Minibinder variants against a TUDOR domain-containing protein

The target was the hypervirulence associated protein TUDOR domain-containing protein from Pseudomonadota.

Target sequence: MPLQSFKIGDIVSWNSEAGHVSGRIRAIHFTPFLVNGYQHHATLTEPQYEIESLKTAHIAFHKGSALTIGE

Starting binder sequence: MSERERRRLMRRYIRQALDLLNEIERAAGDRREVDRIVRRAERVVRKLDSPHLERKLRRLRDVVRSPRYTEALFYDARDDLKNHLMDVYEARQ

This is the structural model for those sequences.
């Protein structure tokens, strides 16, 4: 089953603890990486997207399955 | 308790939950140990008073205990919870 695929610059949205939020993709991680000492899994076929929130400027990380194109 | 003190306490609980999810990575392949760690994580996440995070942890627990368990379902539920914990942690700095 094909997964959602996004590119740098896309505006995407997801459901967070604070409600529905949106952001712009800044980077795509195809290998594991660290954020504040916590390892995030990423592979070539299941990358993680680095997203700058439109409202708070905080950076979030999500797999494509958690994201929807648009605000 | 002040809002600042509450925020610091909540961030401490989020870090504890994230540490427990890291422990799950090291215990991968041992479903009994993973279940044990998930139960510890349930206690911590309840302190966050977040129905959103509690639903995601319940999903993970249900996968771990299901006779229809697959590694794919487990990692999907675990990664979803980890990513949302990080969202909340960064938002509360």
């Amino acid at each position: 089953m094909p997964l959602q695929s996004f590119k740098i610059g896309d505006i995407v949205s997801w459901n967070s603890e604070a409600g529905h939020v949106s952001g712009r993709i800044r980077a795509i991680h195809f290998t594991p990486f660290l954020v504040n000492g916590y390892q995030h899994h990423a592979t070539l076929t299941e990358p993680q997207y680095e997203i700058e929130s439109l409202k708070t400027a905080h950076i979030a990380f999500h797999k494509g399955s958690a994201l929807t194109i648009g605000e | 308790m002040s809002e600042r003190e509450r925020r610091r306490l909540m961030r401490r609980y989020i870090r504890q939950a994230l540490d427990l999810l890291n422990e799950i990575e090291r215990a991968a392949g041992d479903r009994r140990e993973v279940d044990r760690i998930v139960r510890r994580a349930e206690r911590v996440v309840r302190k966050l008073d977040s129905p959103h995070l509690e639903r995601k942890l319940r999903r993970l627990r249900d996968v771990v205990r299901s006779p229809r368990y697959t590694e794919a379902l487990f990692y999907d539920a675990r990664d979803d919870l980890k990513n949302h914990l990080m969202d909340v942690y960064e938002a509360r700095q």

Every structure and every effect on binding described here came from computation, not experiment.

1. H52F replaced a histidine in the binder's helix 3 that rested against the target's loop residues Ser16 and Glu17. With it, the binder was predicted to far outbind the starting design, and it became the current lead. Phe52 kept both contacts and also reached target Asn15, suggesting that a larger, less polar ring covered this loop better.

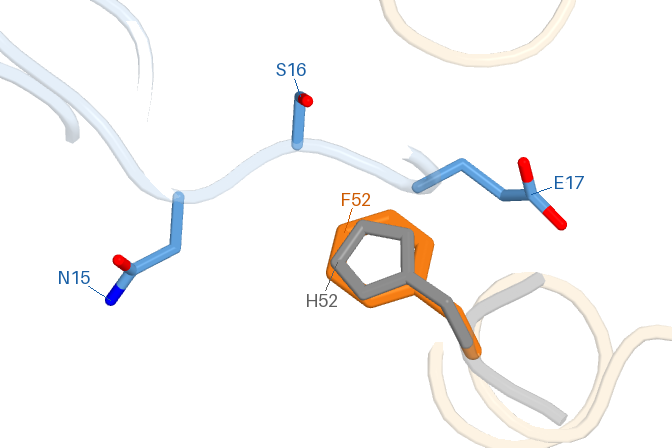
H52F beside target Asn15, Ser16 and Glu17, with the old side chain gray, the new one orange and target residues blue. Dashes in these pictures mark polar contacts in a single prediction; the description keeps to bonds found in a majority of the models.

2. K82N shortened a helix 4 side chain that hydrogen-bonded to the backbone of target Gln39. The mutation improved predicted binding and was carried forward. Asn82 kept that bond, while binder Asn22 and Arg78 gained bonds to the same backbone, perhaps because a compact, neutral amide left them more room.

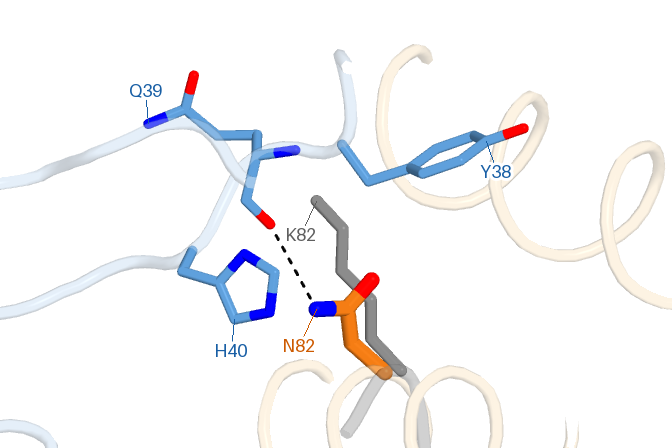
K82N with target Tyr38, Gln39 and His40.

3. S50R+N83M changed a loop serine hydrogen-bonded to target Glu17 and a helix 4 asparagine bonded to target Gln48 and the Phe61 backbone. Modelled binding seemed far weaker than for the current lead, and the pair was discarded. Arg50 formed a salt bridge with Glu17, and Met83 lay against target His40, Ala60 and Phe61. Losing Asn83's hydrogen bonds was a plausible cause, but neither mutation was tested alone.

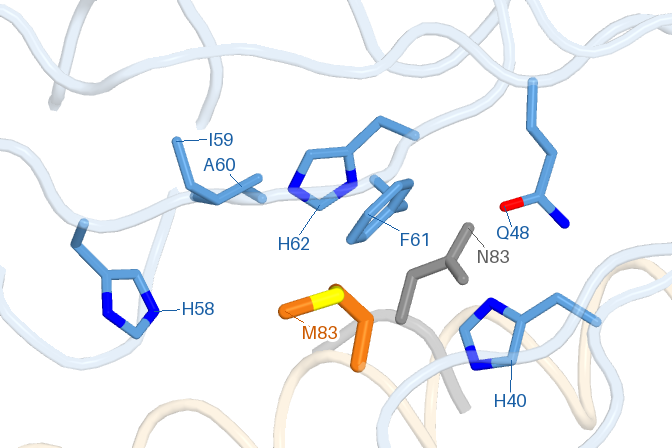
N83M among target residues including His40, Gln48, Ala60 and Phe61.

4. V88A trimmed a helix 4 valine that pressed against target Glu17. This variant was a keeper, predicted to bind better than the current lead. Ala88 only grazed Glu17, but binder Leu53 now reached it, and binder Glu25 gained a hydrogen bond to target His41. The smaller side chain may have let the target loop settle closer.

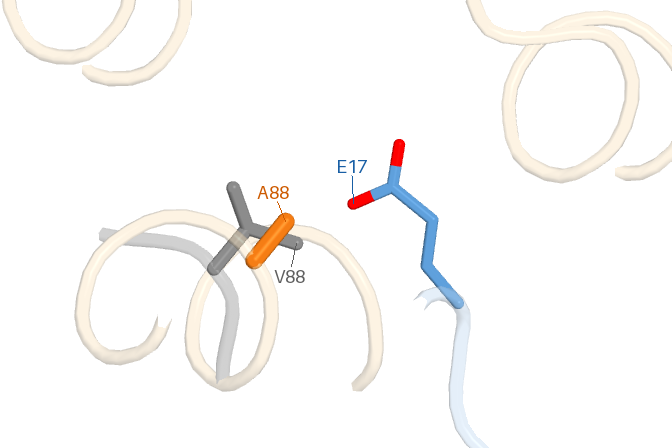
V88A beside target Glu17.

5. A88R put a long, positive side chain in place of that alanine, at the edge of target Glu17. Following the mutation, the complex showed impaired computed binding, so alanine stayed. Arg88 made a salt bridge with Glu17, but hydrogen bonds to target Tyr38 and His41 disappeared elsewhere. Since alanine beat both valine and arginine, small size apparently mattered more here than charge pairing.

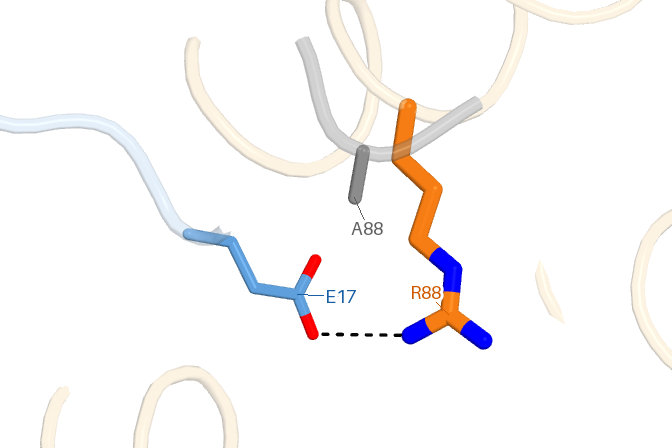
A88R beside target Glu17.

6. E90F replaced a helix 4 glutamate that lay against target His58. Modelled in complex, the variant bound seemingly no differently from the current lead and was set aside. Phe90 spread across target Thr56, Ala57 and His58, but the wider coverage brought no evident benefit.

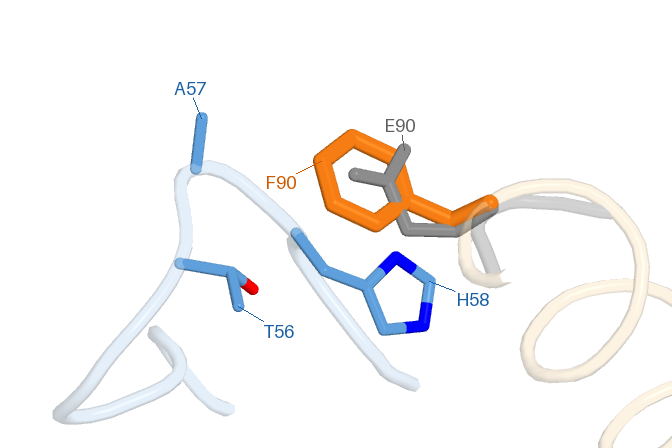
E90F with target Thr56, Ala57 and His58.

7. N22D altered a helix 1 asparagine that touched target Tyr38 and hydrogen-bonded to the Gly37 and Gln39 backbones. With this mutation, predicted binding closely tracked the current lead, which stood. Asp22 lost both bonds and only brushed Tyr38 and Gln39, implying that those bonds contributed little overall.

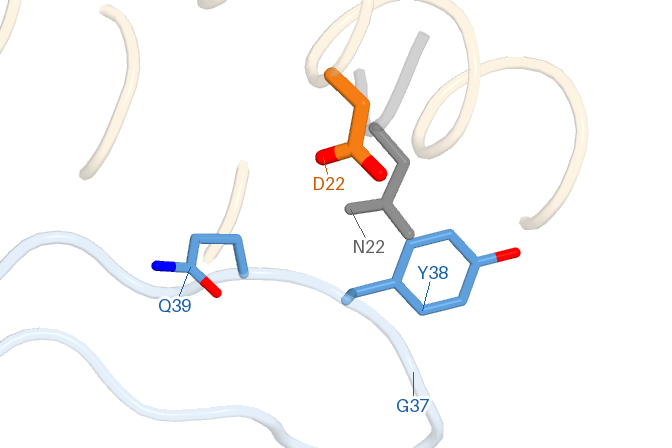
N22D with target Gly37, Tyr38 and Gln39.

8. D19G removed a helix 1 side chain hydrogen-bonded to target Tyr38. It had no appreciable effect on predicted binding and was not retained. Gly19 scarcely reached the tyrosine, so this bond also appeared dispensable, perhaps because water could replace it.

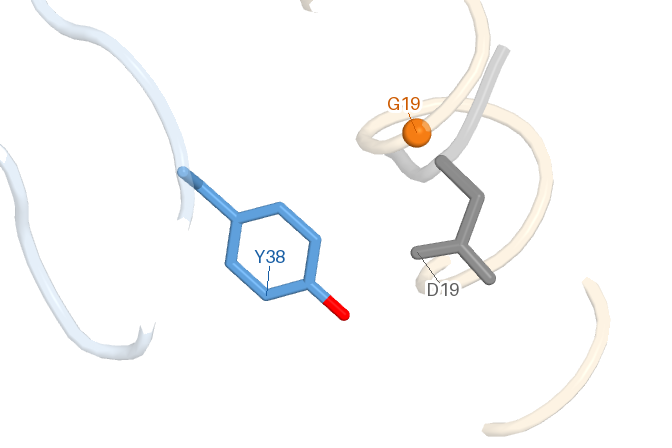
D19G beside target Tyr38.

9. F52Y added a hydroxyl to the helix 3 ring covering target Ser16 and Glu17. Computed binding strength seemed level with the current lead, and phenylalanine stayed. Tyr52 preserved both contacts and added a hydrogen bond to the backbone of target Asn15. The shared ring probably supplied most of the benefit.

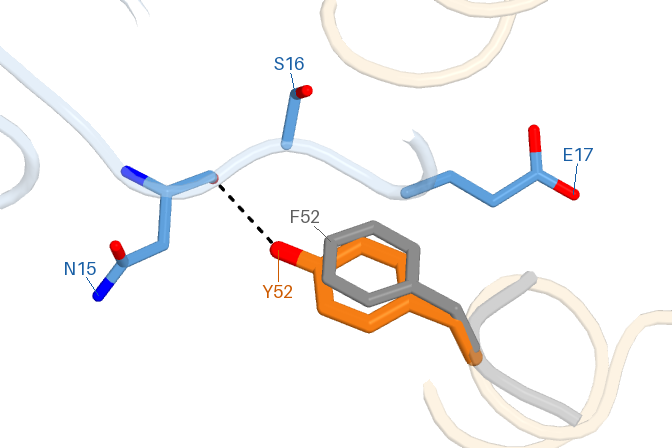
F52Y with target Asn15, Ser16 and Glu17.

10. R92K exchanged a helix 4 arginine that formed a salt bridge with target Glu17. The variant offered neither gain nor loss in predicted binding and was left behind. Lys92 made the same bridge, suggesting that either positive group would serve.

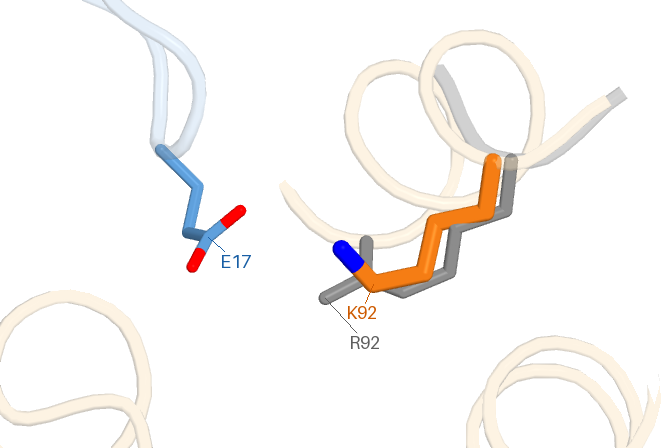
R92K beside target Glu17.

11. F52K+D76W replaced the helix 3 ring on target Ser16 and Glu17, along with a helix 4 aspartate near the like charge of target Glu46. Following these mutations, the complex showed impaired modelled binding, and both were dropped. Trp76 hydrogen-bonded to target Ser65, but Lys52 hardly met the loop, and binder Arg92 lost its salt bridge. Removing the ring was a likely cost, though tryptophan's share could not be separated.

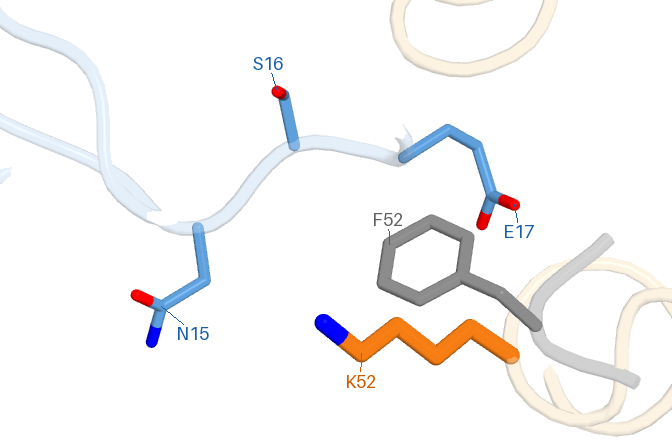
F52K with target Asn15, Ser16 and Glu17.

12. N22E revisited the helix 1 asparagine that touched target Tyr38 and bonded to the backbone on either side. Modelled with the target, this variant seemed no stronger or weaker a binder, so the current lead remained. Glu22 lay along target Tyr38 and Gln39 and kept only the Gln39 backbone bond, again pointing to a tolerant position.

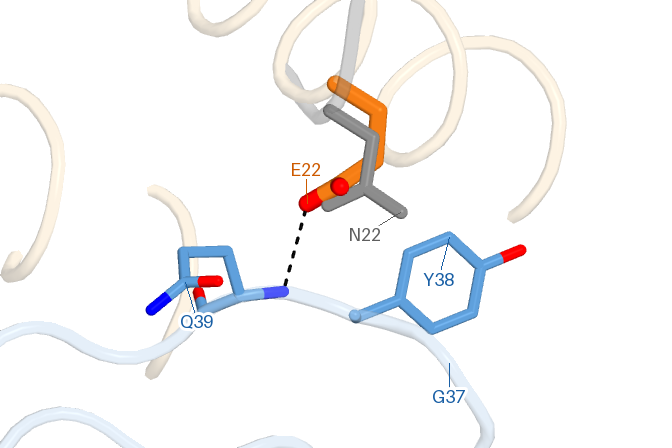
N22E with target Gly37, Tyr38 and Gln39.

13. L53H substituted a helix 3 leucine in contact with target Glu17. With it included, the binder was expected to bind much like the current lead, and leucine was kept. His53 also rested on Glu17, so this contact apparently did not require a purely nonpolar side chain.

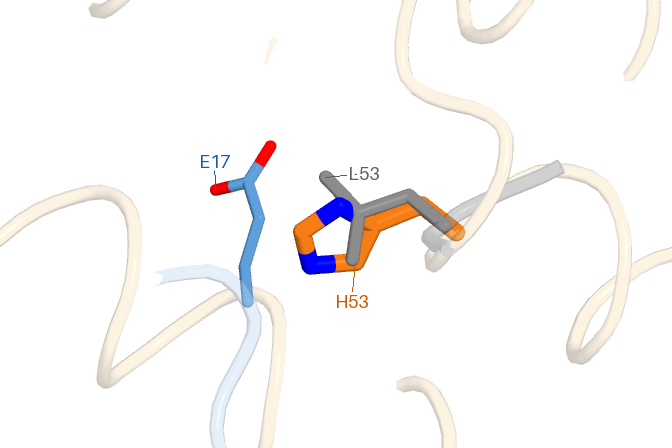
L53H beside target Glu17.

14. D87H replaced a helix 4 aspartate hydrogen-bonded to Trp14, His58 and His62 in the target's strands. The mutation greatly weakened predicted binding and was rejected. His87 leaned on target Trp14 and Ala60 but made none of those bonds. A compact carboxylate can accept hydrogen bonds from several ring NH groups at once, an arrangement the bulkier imidazole presumably could not reproduce.

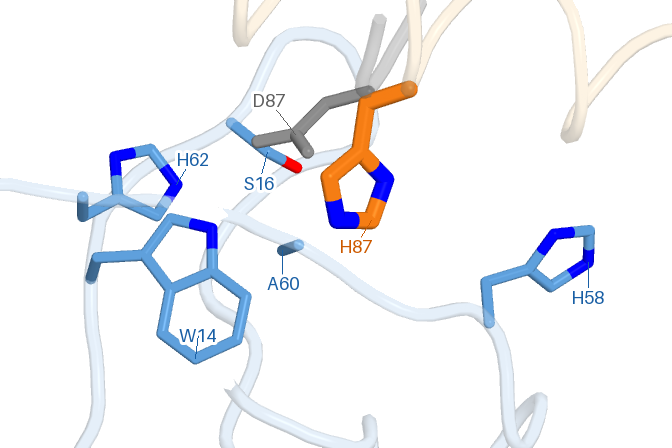
D87H with target Trp14, Ser16, His58, Ala60 and His62.

15. Y75Q changed a helix 4 tyrosine that sat against target His41. Predicted binding strength seemed on a par with the current lead, which was retained. Gln75 maintained the contact and added a hydrogen bond to His41, possibly just offsetting the loss of the ring.

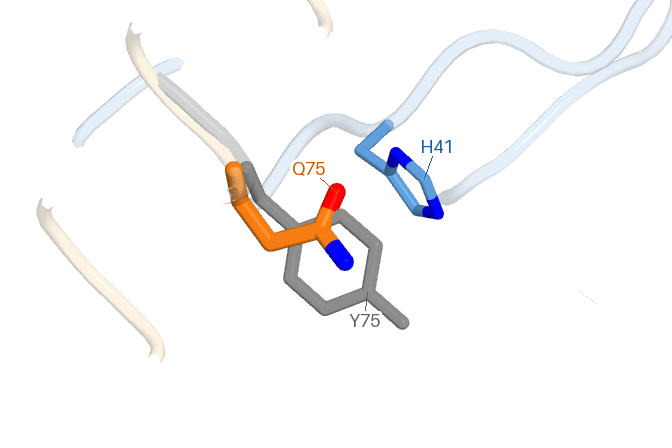
Y75Q beside target His41.

16. R78L+E90N altered two helix 4 residues, an arginine hydrogen-bonded to the backbone of target Gln39 and a glutamate resting on target His58. The variant was one to keep, with better predicted binding, and became the current lead. Leu78 settled against target Tyr38, as did binder Glu25, while binder Leu18 and Asp19 lost their contacts with it. Asn90 stayed on His58. Nonpolar contact with the tyrosine may have helped, but neither mutation could be credited alone.

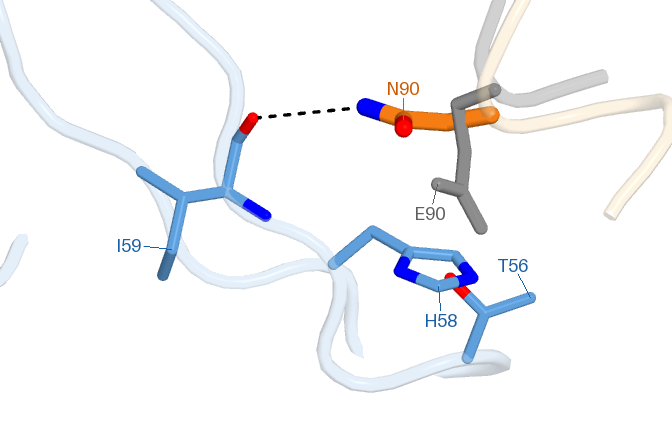
E90N with target Thr56, His58 and Ile59.

17. N22W enlarged the helix 1 asparagine, which by then simply lay against target Tyr38. Following the mutation, the complex showed essentially unchanged computed binding, and asparagine stayed. Trp22 touched target Gly37 and hydrogen-bonded to its backbone. The position appeared as tolerant of bulk as of negative charge.

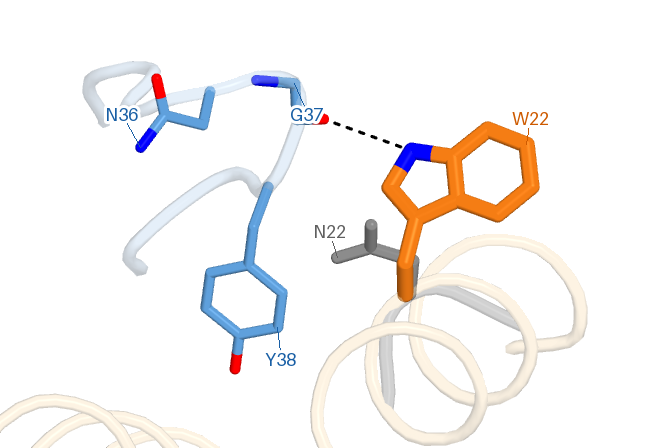
N22W with target Asn36, Gly37 and Tyr38.

The best design overall was variant 16, carrying H52F+R78L+K82N+V88A+E90N. It was predicted to bind far better than the start, with a confidently modelled interface.

Final binder sequence: MSERERRRLMRRYIRQALDLLNEIERAAGDRREVDRIVRRAERVVRKLDSPFLERKLRRLRDVVRSPRYTEALFYDALDDLNNHLMDAYNARQ

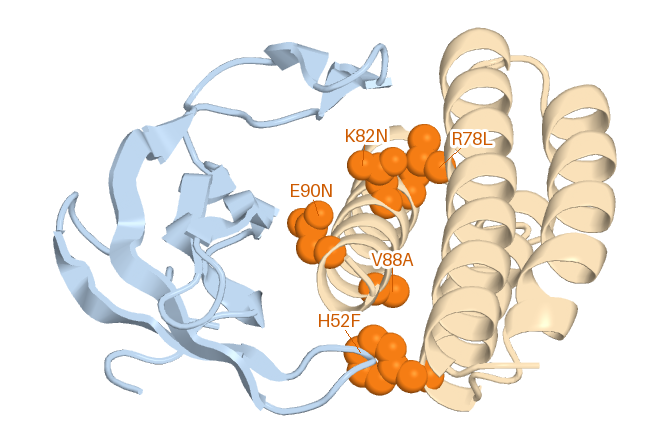
The final complex, with the target pale blue, the binder pale orange and side chains that differ from the start as orange spheres.

The predictions favored a binder whose helix 4 met the target's strands with short polar side chains. The clearest case was Asp87, bonded to target Trp14 and His62. Asn83, bonded to target His40 and the Phe61 backbone, probably mattered too. Against the target's Ser16 and Glu17, they favored phenylalanine or tyrosine at binder position 52 and a small alanine at 88, with either arginine or lysine at 92. Near target Tyr38, they favored asparagine at 82 and leucine at 78, the latter tested only together with asparagine at 90.

Binder positions 19, 22, 53 and 75 tolerated the substitutions tried. The predictions argued against histidine at 87 or 52, larger side chains at 88 and, less certainly, methionine at 83 or lysine at 52. An added hydrogen bond or salt bridge was not in itself enough to improve predicted binding.